# Replacements in a nanobody modelled against a ribonuclease HI family protein

Target, a ribonuclease HI family protein from Spirochaetota: MYVDGASKGNPGPAGIGIVIYDGDDRLVGKVSAYIGKKTNNQAEYSALLRAIQLALYFKTKTLKIRSDSELVVRQLTGEYQVSNANIKKLYERVMELKKQIPNVKIEHVMRNFNEKADFLAKKAADKKDKIR

Starting nanobody (both chains numbered sequentially): QVQLQESGGGSVQAGGSLRLSCVASGSTSLIIATDWYRQAPGKQRELVAGIDDDGRLTYGDFVKGRFTISRDNAKNTVYLQMDSLKPEDTAVYYCAATARLTPYETMEYWGHGTQVTVSS

Folding the sequences together gives this model.
Amino acid sequence: MYVDGASKGNPGPAGIGIVIYDGDDRLVGKVSAYIGKKTNNQAEYSALLRAIQLALYFKTKTLKIRSDSELVVRQLTGEYQVSNANIKKLYERVMELKKQIPNVKIEHVMRNFNEKADFLAKKAADKKDKIR
Amino acid sequence: QVQLQESGGGSVQAGGSLRLSCVASGSTSLIIATDWYRQAPGKQRELVAGIDDDGRLTYGDFVKGRFTISRDNAKNTVYLQMDSLKPEDTAVYYCAATARLTPYETMEYWGHGTQVTVSS
């Protein structure tokens, strides 16, 4: 899965985008959701949390999540500590749900490789009243 | 969860016709739109046709007049009738269904695609 969060302002109207591929790299789904007024980091974590929730719903055994947020990836791999109270709650929820999936890998990708998820997140943040 | 199965692809001569089918199963009551897309090698995926819950139709500029989308609600099936086919219509054709999970969240489900090959 490729995930991104975007906000219009920090904080501001925010959305998430997720692009879902199967084990053969076939596109199988896309998610776009408005998540209210959030900071950029809250939106990034929310996208990742939603991706894990979807993986649990599909009963996925092996999950690979790609994010263009280096901070979020390093916090979730243990390289960086999470000290912000608003982010810590999201971090803890992600870590809790992550344990329910046998194999999870979270890795950083360059922004130009995450453009589809970025587009979905920005569209959701722009169209808070109506999503199609 | 929604699953989509495309069928009806194959090889035809230029000027021929094909009818593609997309059968939806699972939580189909949440579907608000079904679309056909295509992707030729080395090109971006592009909209061919779409139909929503209200029966409103959309066609890509390049296929209007030659292709017709329709729906059979009793069978949870959306069809793409393709007439007057040209070699440039050669692509993998994908069915995509959009479900509204909440007023603020949508999910698009995608089929595996069906190959259409039009030879001159």
């Amino acid at each position: 899965m490729y995930v991104d969060g975007a906000s219009k302002g920090n904080p501001g109207p925010a959305g998430i985008g997720i692009v879902i591929y199967d084990g053969d790299d076939r596109l199988v789904g896309k998610v776009s959701a408005y998540i209210g007024k959030k900071t950029n980091n809250q939106a990034e974590y929310s996208a990742l949390l939603r991706a894990i929730q979807l993986a649990l719903y599909f009963k996925t055994k092996t999950l690979k999540i790609r994010s263009d947020s280096e901070l979020v990836v390093r916090q979730l791999t243990g390289e960086y500590q999470v000290s912000n109270a608003n982010i810590k709650k999201l971090y803890e929820r992600v870590m809790e749900l992550k344990k329910q999936i046998p194999n999870v890998k979270i890795e950083h990708v360059m922004r130009n490789f995450n453009e589809k998820a970025d587009f979905l997140a920005k569209k959701a943040a722009d169209k808070k009243d109506k999503i199609r | 969860q929604v699953q989509l199965q495309e069928s009806g692809g194959g090889s035809v001569q230029a000027g021929g016709s094909l009818r593609l089918s997309c059968v939806a199963s699972g939580s189909t009551s949440l579907i608000i739109a079904t679309d056909w897309y295509r992707q030729a090698p080395g090109k971006q995926r592009e909209l061919v046709a779409g139909i929503d819950d209200d029966g409103r139709l959309t066609y890509g500029d390049f296929v209007k007049g030659r292709f017709t989308i329709s729906r059979d609600n009793a069978k949870n099936t959306v069809y793409l009738q393709m007439d007057s086919l040209k070699p440039e219509d050669t692509a993998v054709y994908y069915c995509a269904a959009t479900a509204r999970l909440t007023p603020y969240e949508t999910m698009e489900y995608w089929g595996h695609g069906t190959q259409v090959t039009v030879s001159s």

All structures and binding effects described here were computed, and none was measured.

## Round 1: P103R and T106K

In the binder's CDR3, P103 grazed target D129 and I131, while T106 lay against I131 and shared a backbone hydrogen bond with target S32. With P103R and T106K introduced, predicted affinity rose, and the variant became the template, the best design so far.

R103 added a slight contact with target K130, and K106 kept the backbone bond but lost the packing against I131. Added positive charge near the acidic D129 may have helped, although neither replacement was tested alone.

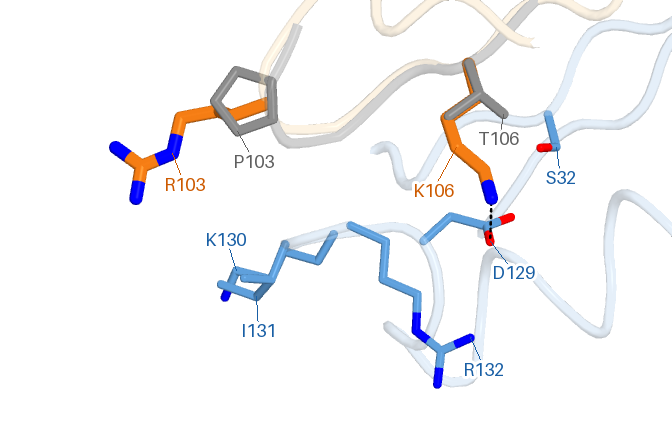
P103R and T106K near target S32 and D129 to R132, with old side chains gray, new ones orange and target residues blue. Dashes in these pictures mark polar contacts in a single prediction; the text goes by what most predictions agree on, which may be fewer bonds.

## Round 2: T102S

T102S removed a methyl group from a CDR3 residue with no persistent target contact. Modelled binding held, and the template was retained. S102 also stayed clear of the target, and a new contact between binder M107 and target F58 brought no evident benefit.

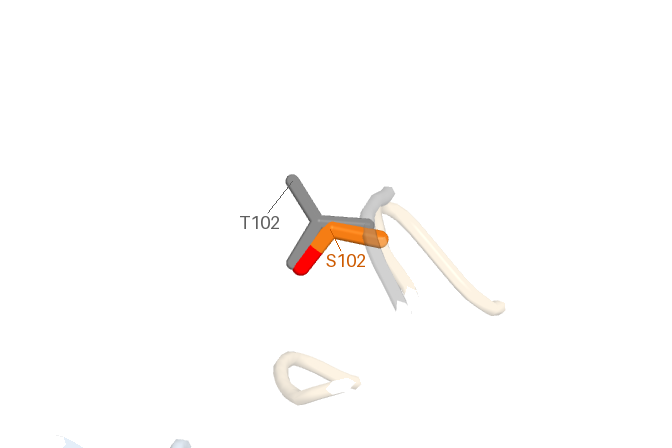
T102S, with no target residue close enough to draw.

## Round 3: Y104W and E105K

Binder Y104 rested against target Y34 and bonded to it backbone to backbone. Its CDR3 neighbor E105 contacted target V31 and A33 and formed a salt bridge with R50. Given Y104W and E105K, predicted binding dropped steeply.

The variant could not be placed reliably on the target. Lysine probably turned the attraction to R50 into repulsion, but the bulkier tryptophan may also have contributed.

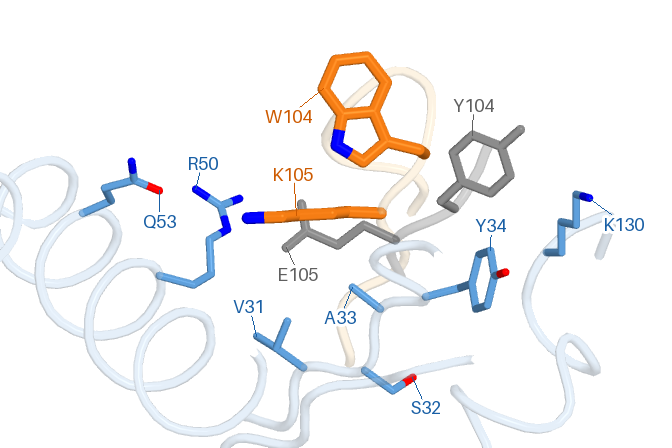
Y104W and E105K overlaid on the template's pose, near target V31 to Y34 and R50.

## Round 4: E108D

E108 in CDR3 lay along target K30, and their backbones were hydrogen-bonded. When E108D was introduced into the template, computed binding was greatly weakened.

No dependable binding geometry emerged. Aspartate kept the charge and could in principle make the same backbone bond, which suggested that glutamate's extra length mattered for lying against the lysine.

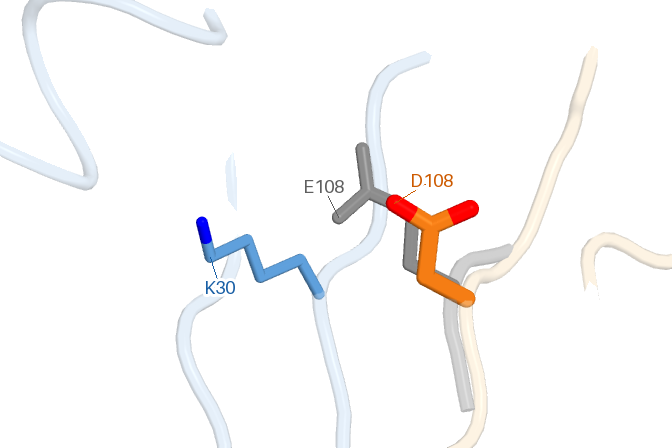
E108D beside target K30.

## Round 5: I32S

I32S put a small polar residue in CDR1, where isoleucine had only brushed target R132. According to the model, binding was essentially unaffected, and the template stood. S32 of the binder made no lasting contact, so the lost touch had probably contributed little.

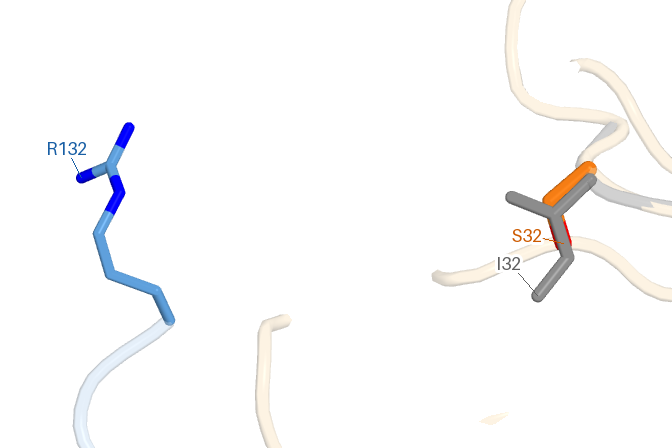
I32S near target R132.

## Round 6: R100W and E108N

In CDR3, R100 donated a hydrogen bond to the backbone of target I131, and E108 paired with target K30. Predicted binding after R100W and E108N was far weaker.

The arrangement of the complex became uncertain. Tryptophan lacked arginine's flexible reach, and asparagine was both shorter than glutamate and uncharged. Either could have explained the loss.

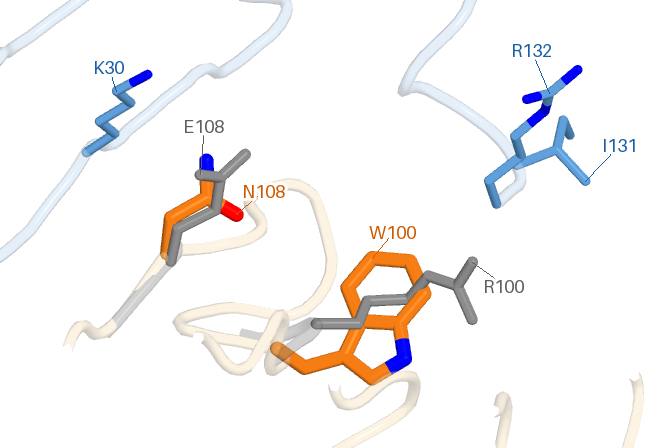
R100W and E108N overlaid on the template's pose, near target K30, I131 and R132.

## Round 7: M107P

M107 sat against target V31, between two CDR3 residues that bonded to the backbone of a target strand. With M107P introduced, predicted affinity fell sharply.

The model found no convincing placement. Proline restricts the backbone and has no amide hydrogen, so it probably distorted the strand-like pairing while also removing methionine's hydrophobic reach.

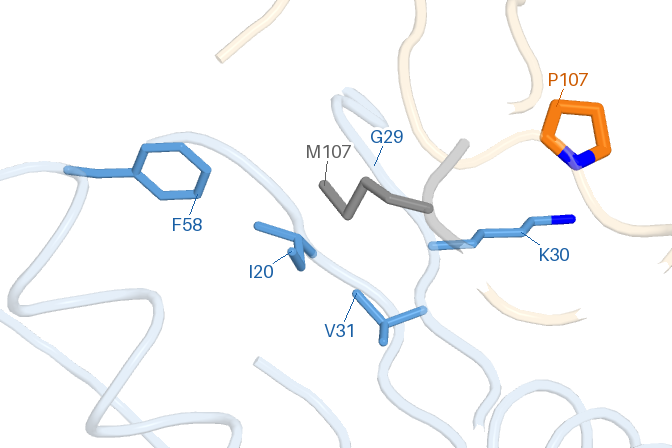
M107P overlaid on the template's pose, near target I20, G29 to V31 and F58.

## Round 8: Y104K and K106M

Y104K and K106M altered two CDR3 residues whose backbones bonded to target Y34 and S32, respectively; Y104 also leaned on Y34. Modelled binding worsened severely.

The variant had no well-defined position on the target. Losing the aromatic ring beside Y34 was a plausible cause, but it could not be separated from losing the charge at 106.

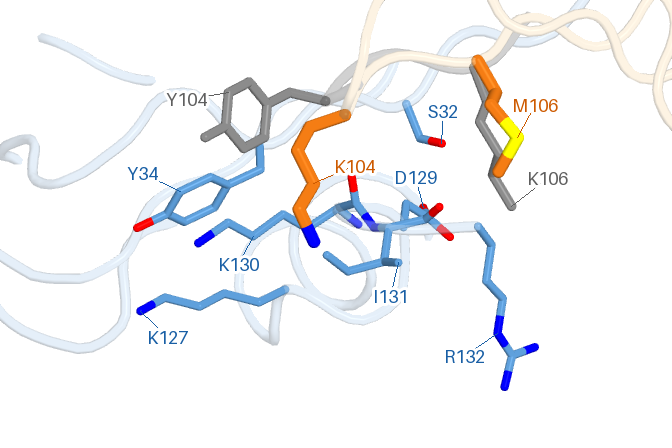
Y104K and K106M overlaid on the template's pose, near target S32, Y34 and D129 to R132.

## Round 9: L101I

L101 in CDR3 made only glancing contact with target R50. Given L101I, predicted binding stayed level, and the template was kept. Isoleucine made no sustained contact, suggesting that this peripheral position accepted a similarly sized aliphatic residue.

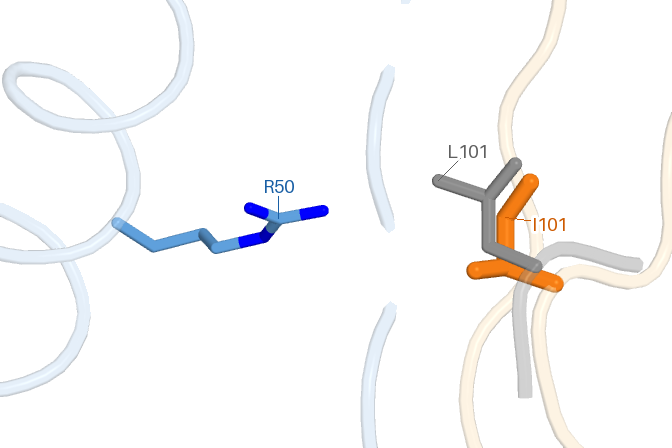
L101I near target R50.

## Round 10: L101Y and R103K

Binder L101 skimmed target R50, and binder R103 lightly touched target D129, K130 and I131. When L101Y and R103K were introduced, computed binding was much weakened.

No reliable complex was obtained, and such light contacts did not explain why. Tyrosine's bulk or the loss of arginine's guanidinium group might have been responsible.

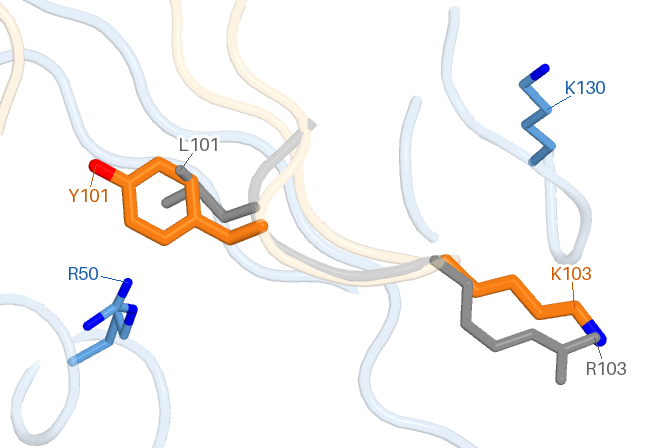
L101Y and R103K near target R50 and K130.

## Round 11: A33I

A33I enlarged a CDR1 residue that had no stable contact with the target. According to the model, it increased binding, and the variant became the template.

I33 nestled against target I131 and R132, and binder D35 gained a salt bridge with R132. The larger hydrophobic side chain probably filled space beside the target's C-terminal tail and steadied it for that charge pairing.

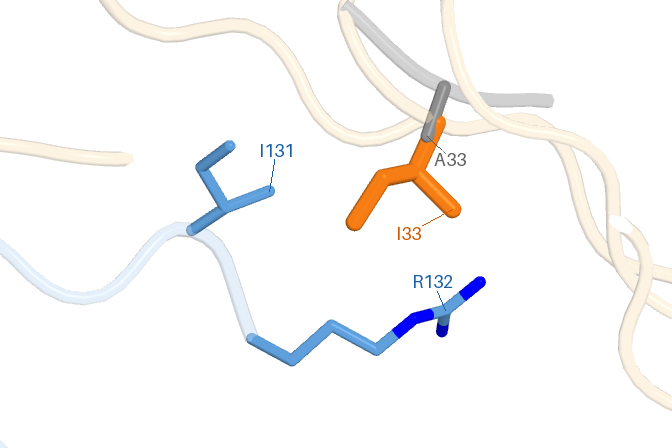
A33I beside target I131 and R132.

## Round 12: T58V and E108Y

T58 in CDR2 grazed target R132, while E108 in CDR3 still ran alongside target K30. Predicted binding after T58V and E108Y was far weaker.

The binder could not be positioned with any certainty. As with aspartate and asparagine, tyrosine may have lacked the combination of length and negative charge that suited K30, although the effect of T58V remained unresolved.

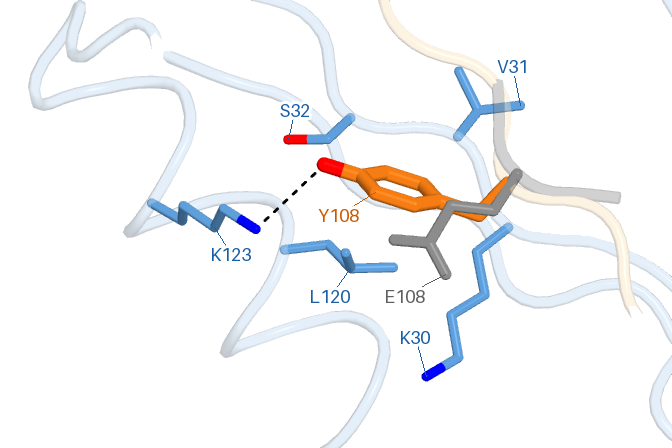
E108Y near target K30, V31, S32, L120 and K123.

## Round 13: A99V

A99V added a branched side chain at a CDR3 position with no regular target contact. With it introduced, predicted affinity rose, and the variant became the template.

V99 likewise stayed off the target. However, binder R100 now hydrogen-bonded to the backbone of target D129, and binder Y104 also contacted D129, while binder Q1 lost contact with target Y57. The benefit was probably indirect, through a change in the loop's shape.

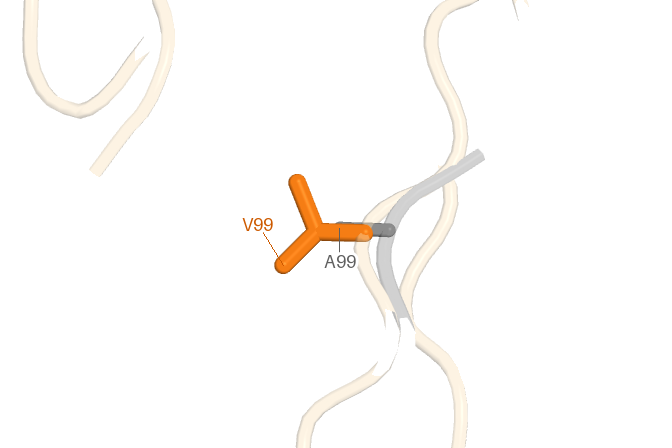
A99V, with no target residue near enough to be shown.

## Round 14: R100Y

R100Y replaced the CDR3 arginine that bonded to the backbone of target D129. Modelled binding worsened greatly.

Y100 only brushed target I131. Binder R103 lost a salt bridge with D129, and binder Y104 lost contact with target K128 and D129; a new contact between binder M107 and target I20 did not compensate. Arginine apparently helped organize the contacts with the tail, a role that tryptophan in round 6 may also have been unable to fill.

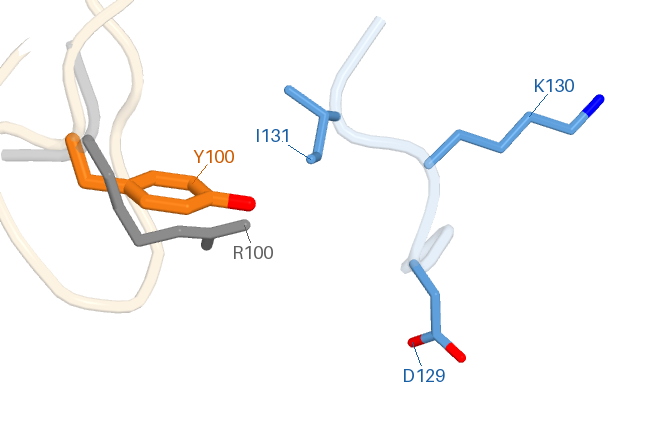
R100Y near target D129, K130 and I131.

## Round 15: G50D and L101Y

Binder G50 in CDR2 and L101 in CDR3 made marginal contacts with target R132 and R50, respectively. Given G50D and L101Y, predicted binding dropped steeply.

No trustworthy placement emerged, even though aspartate might have attracted R132. Crowding at the former glycine was possible. L101Y had also been part of round 10, which made its bulk suspect, but it was never tested alone.

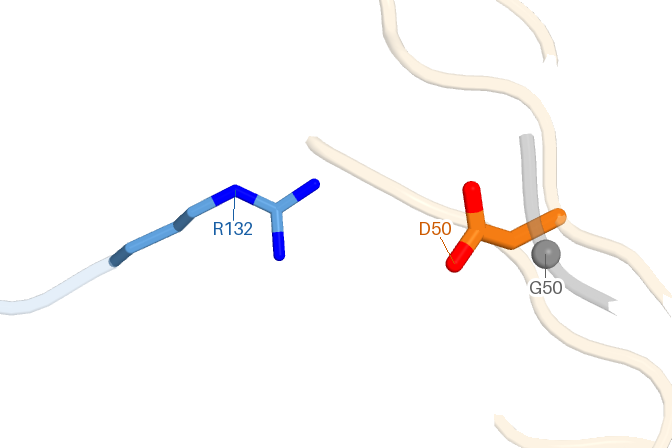
G50D near target R132.

## Final design

The best design came from round 13 and carried A33I, A99V, P103R and T106K. It was predicted to bind far better than the starting nanobody, with a confidently modelled interface.

Final sequence: QVQLQESGGGSVQAGGSLRLSCVASGSTSLIIITDWYRQAPGKQRELVAGIDDDGRLTYGDFVKGRFTISRDNAKNTVYLQMDSLKPEDTAVYYCAATVRLTRYEKMEYWGHGTQVTVSS

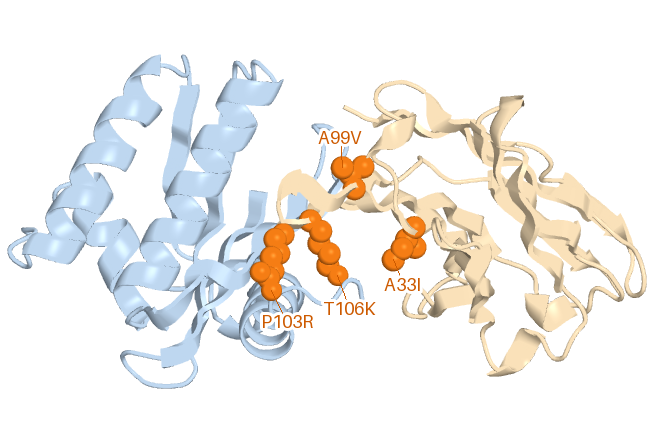
The final complex, with the target pale blue, the binder pale orange and side chains differing from the start as orange spheres.

## What the predictions favored

The predictions favored an extended binder segment whose backbone paired with target V28, K30, S32 and Y34 through W110, E108, K106 and Y104. Along it, they favored an aromatic residue at 104 against target Y34, an acid at 105 facing R50, a hydrophobic residue at 107 against V31, and specifically glutamate at 108 beside K30. In the framework, W110 and R45 covered target L27, and Q1 touched F58.

At the target's tail, the models favored arginines at binder 100 and 103 to engage D129, and a branched hydrophobic residue at 33 against I131 and R132, with D35 pairing with R132. Valine at 99 appeared to support the loop. K106 bonded to the backbone of I131, though it lay close to the like charge of target K123.

Serine at binder 32 or 102 and isoleucine at 101 were tolerated without predicted gain. The clearest replacements to avoid, each tested alone, were proline at 107, aspartate at 108 and tyrosine at 100. Lysine at 105, changes at 104 and tyrosine at 101 were disfavored only within pairs, so their individual costs remained uncertain.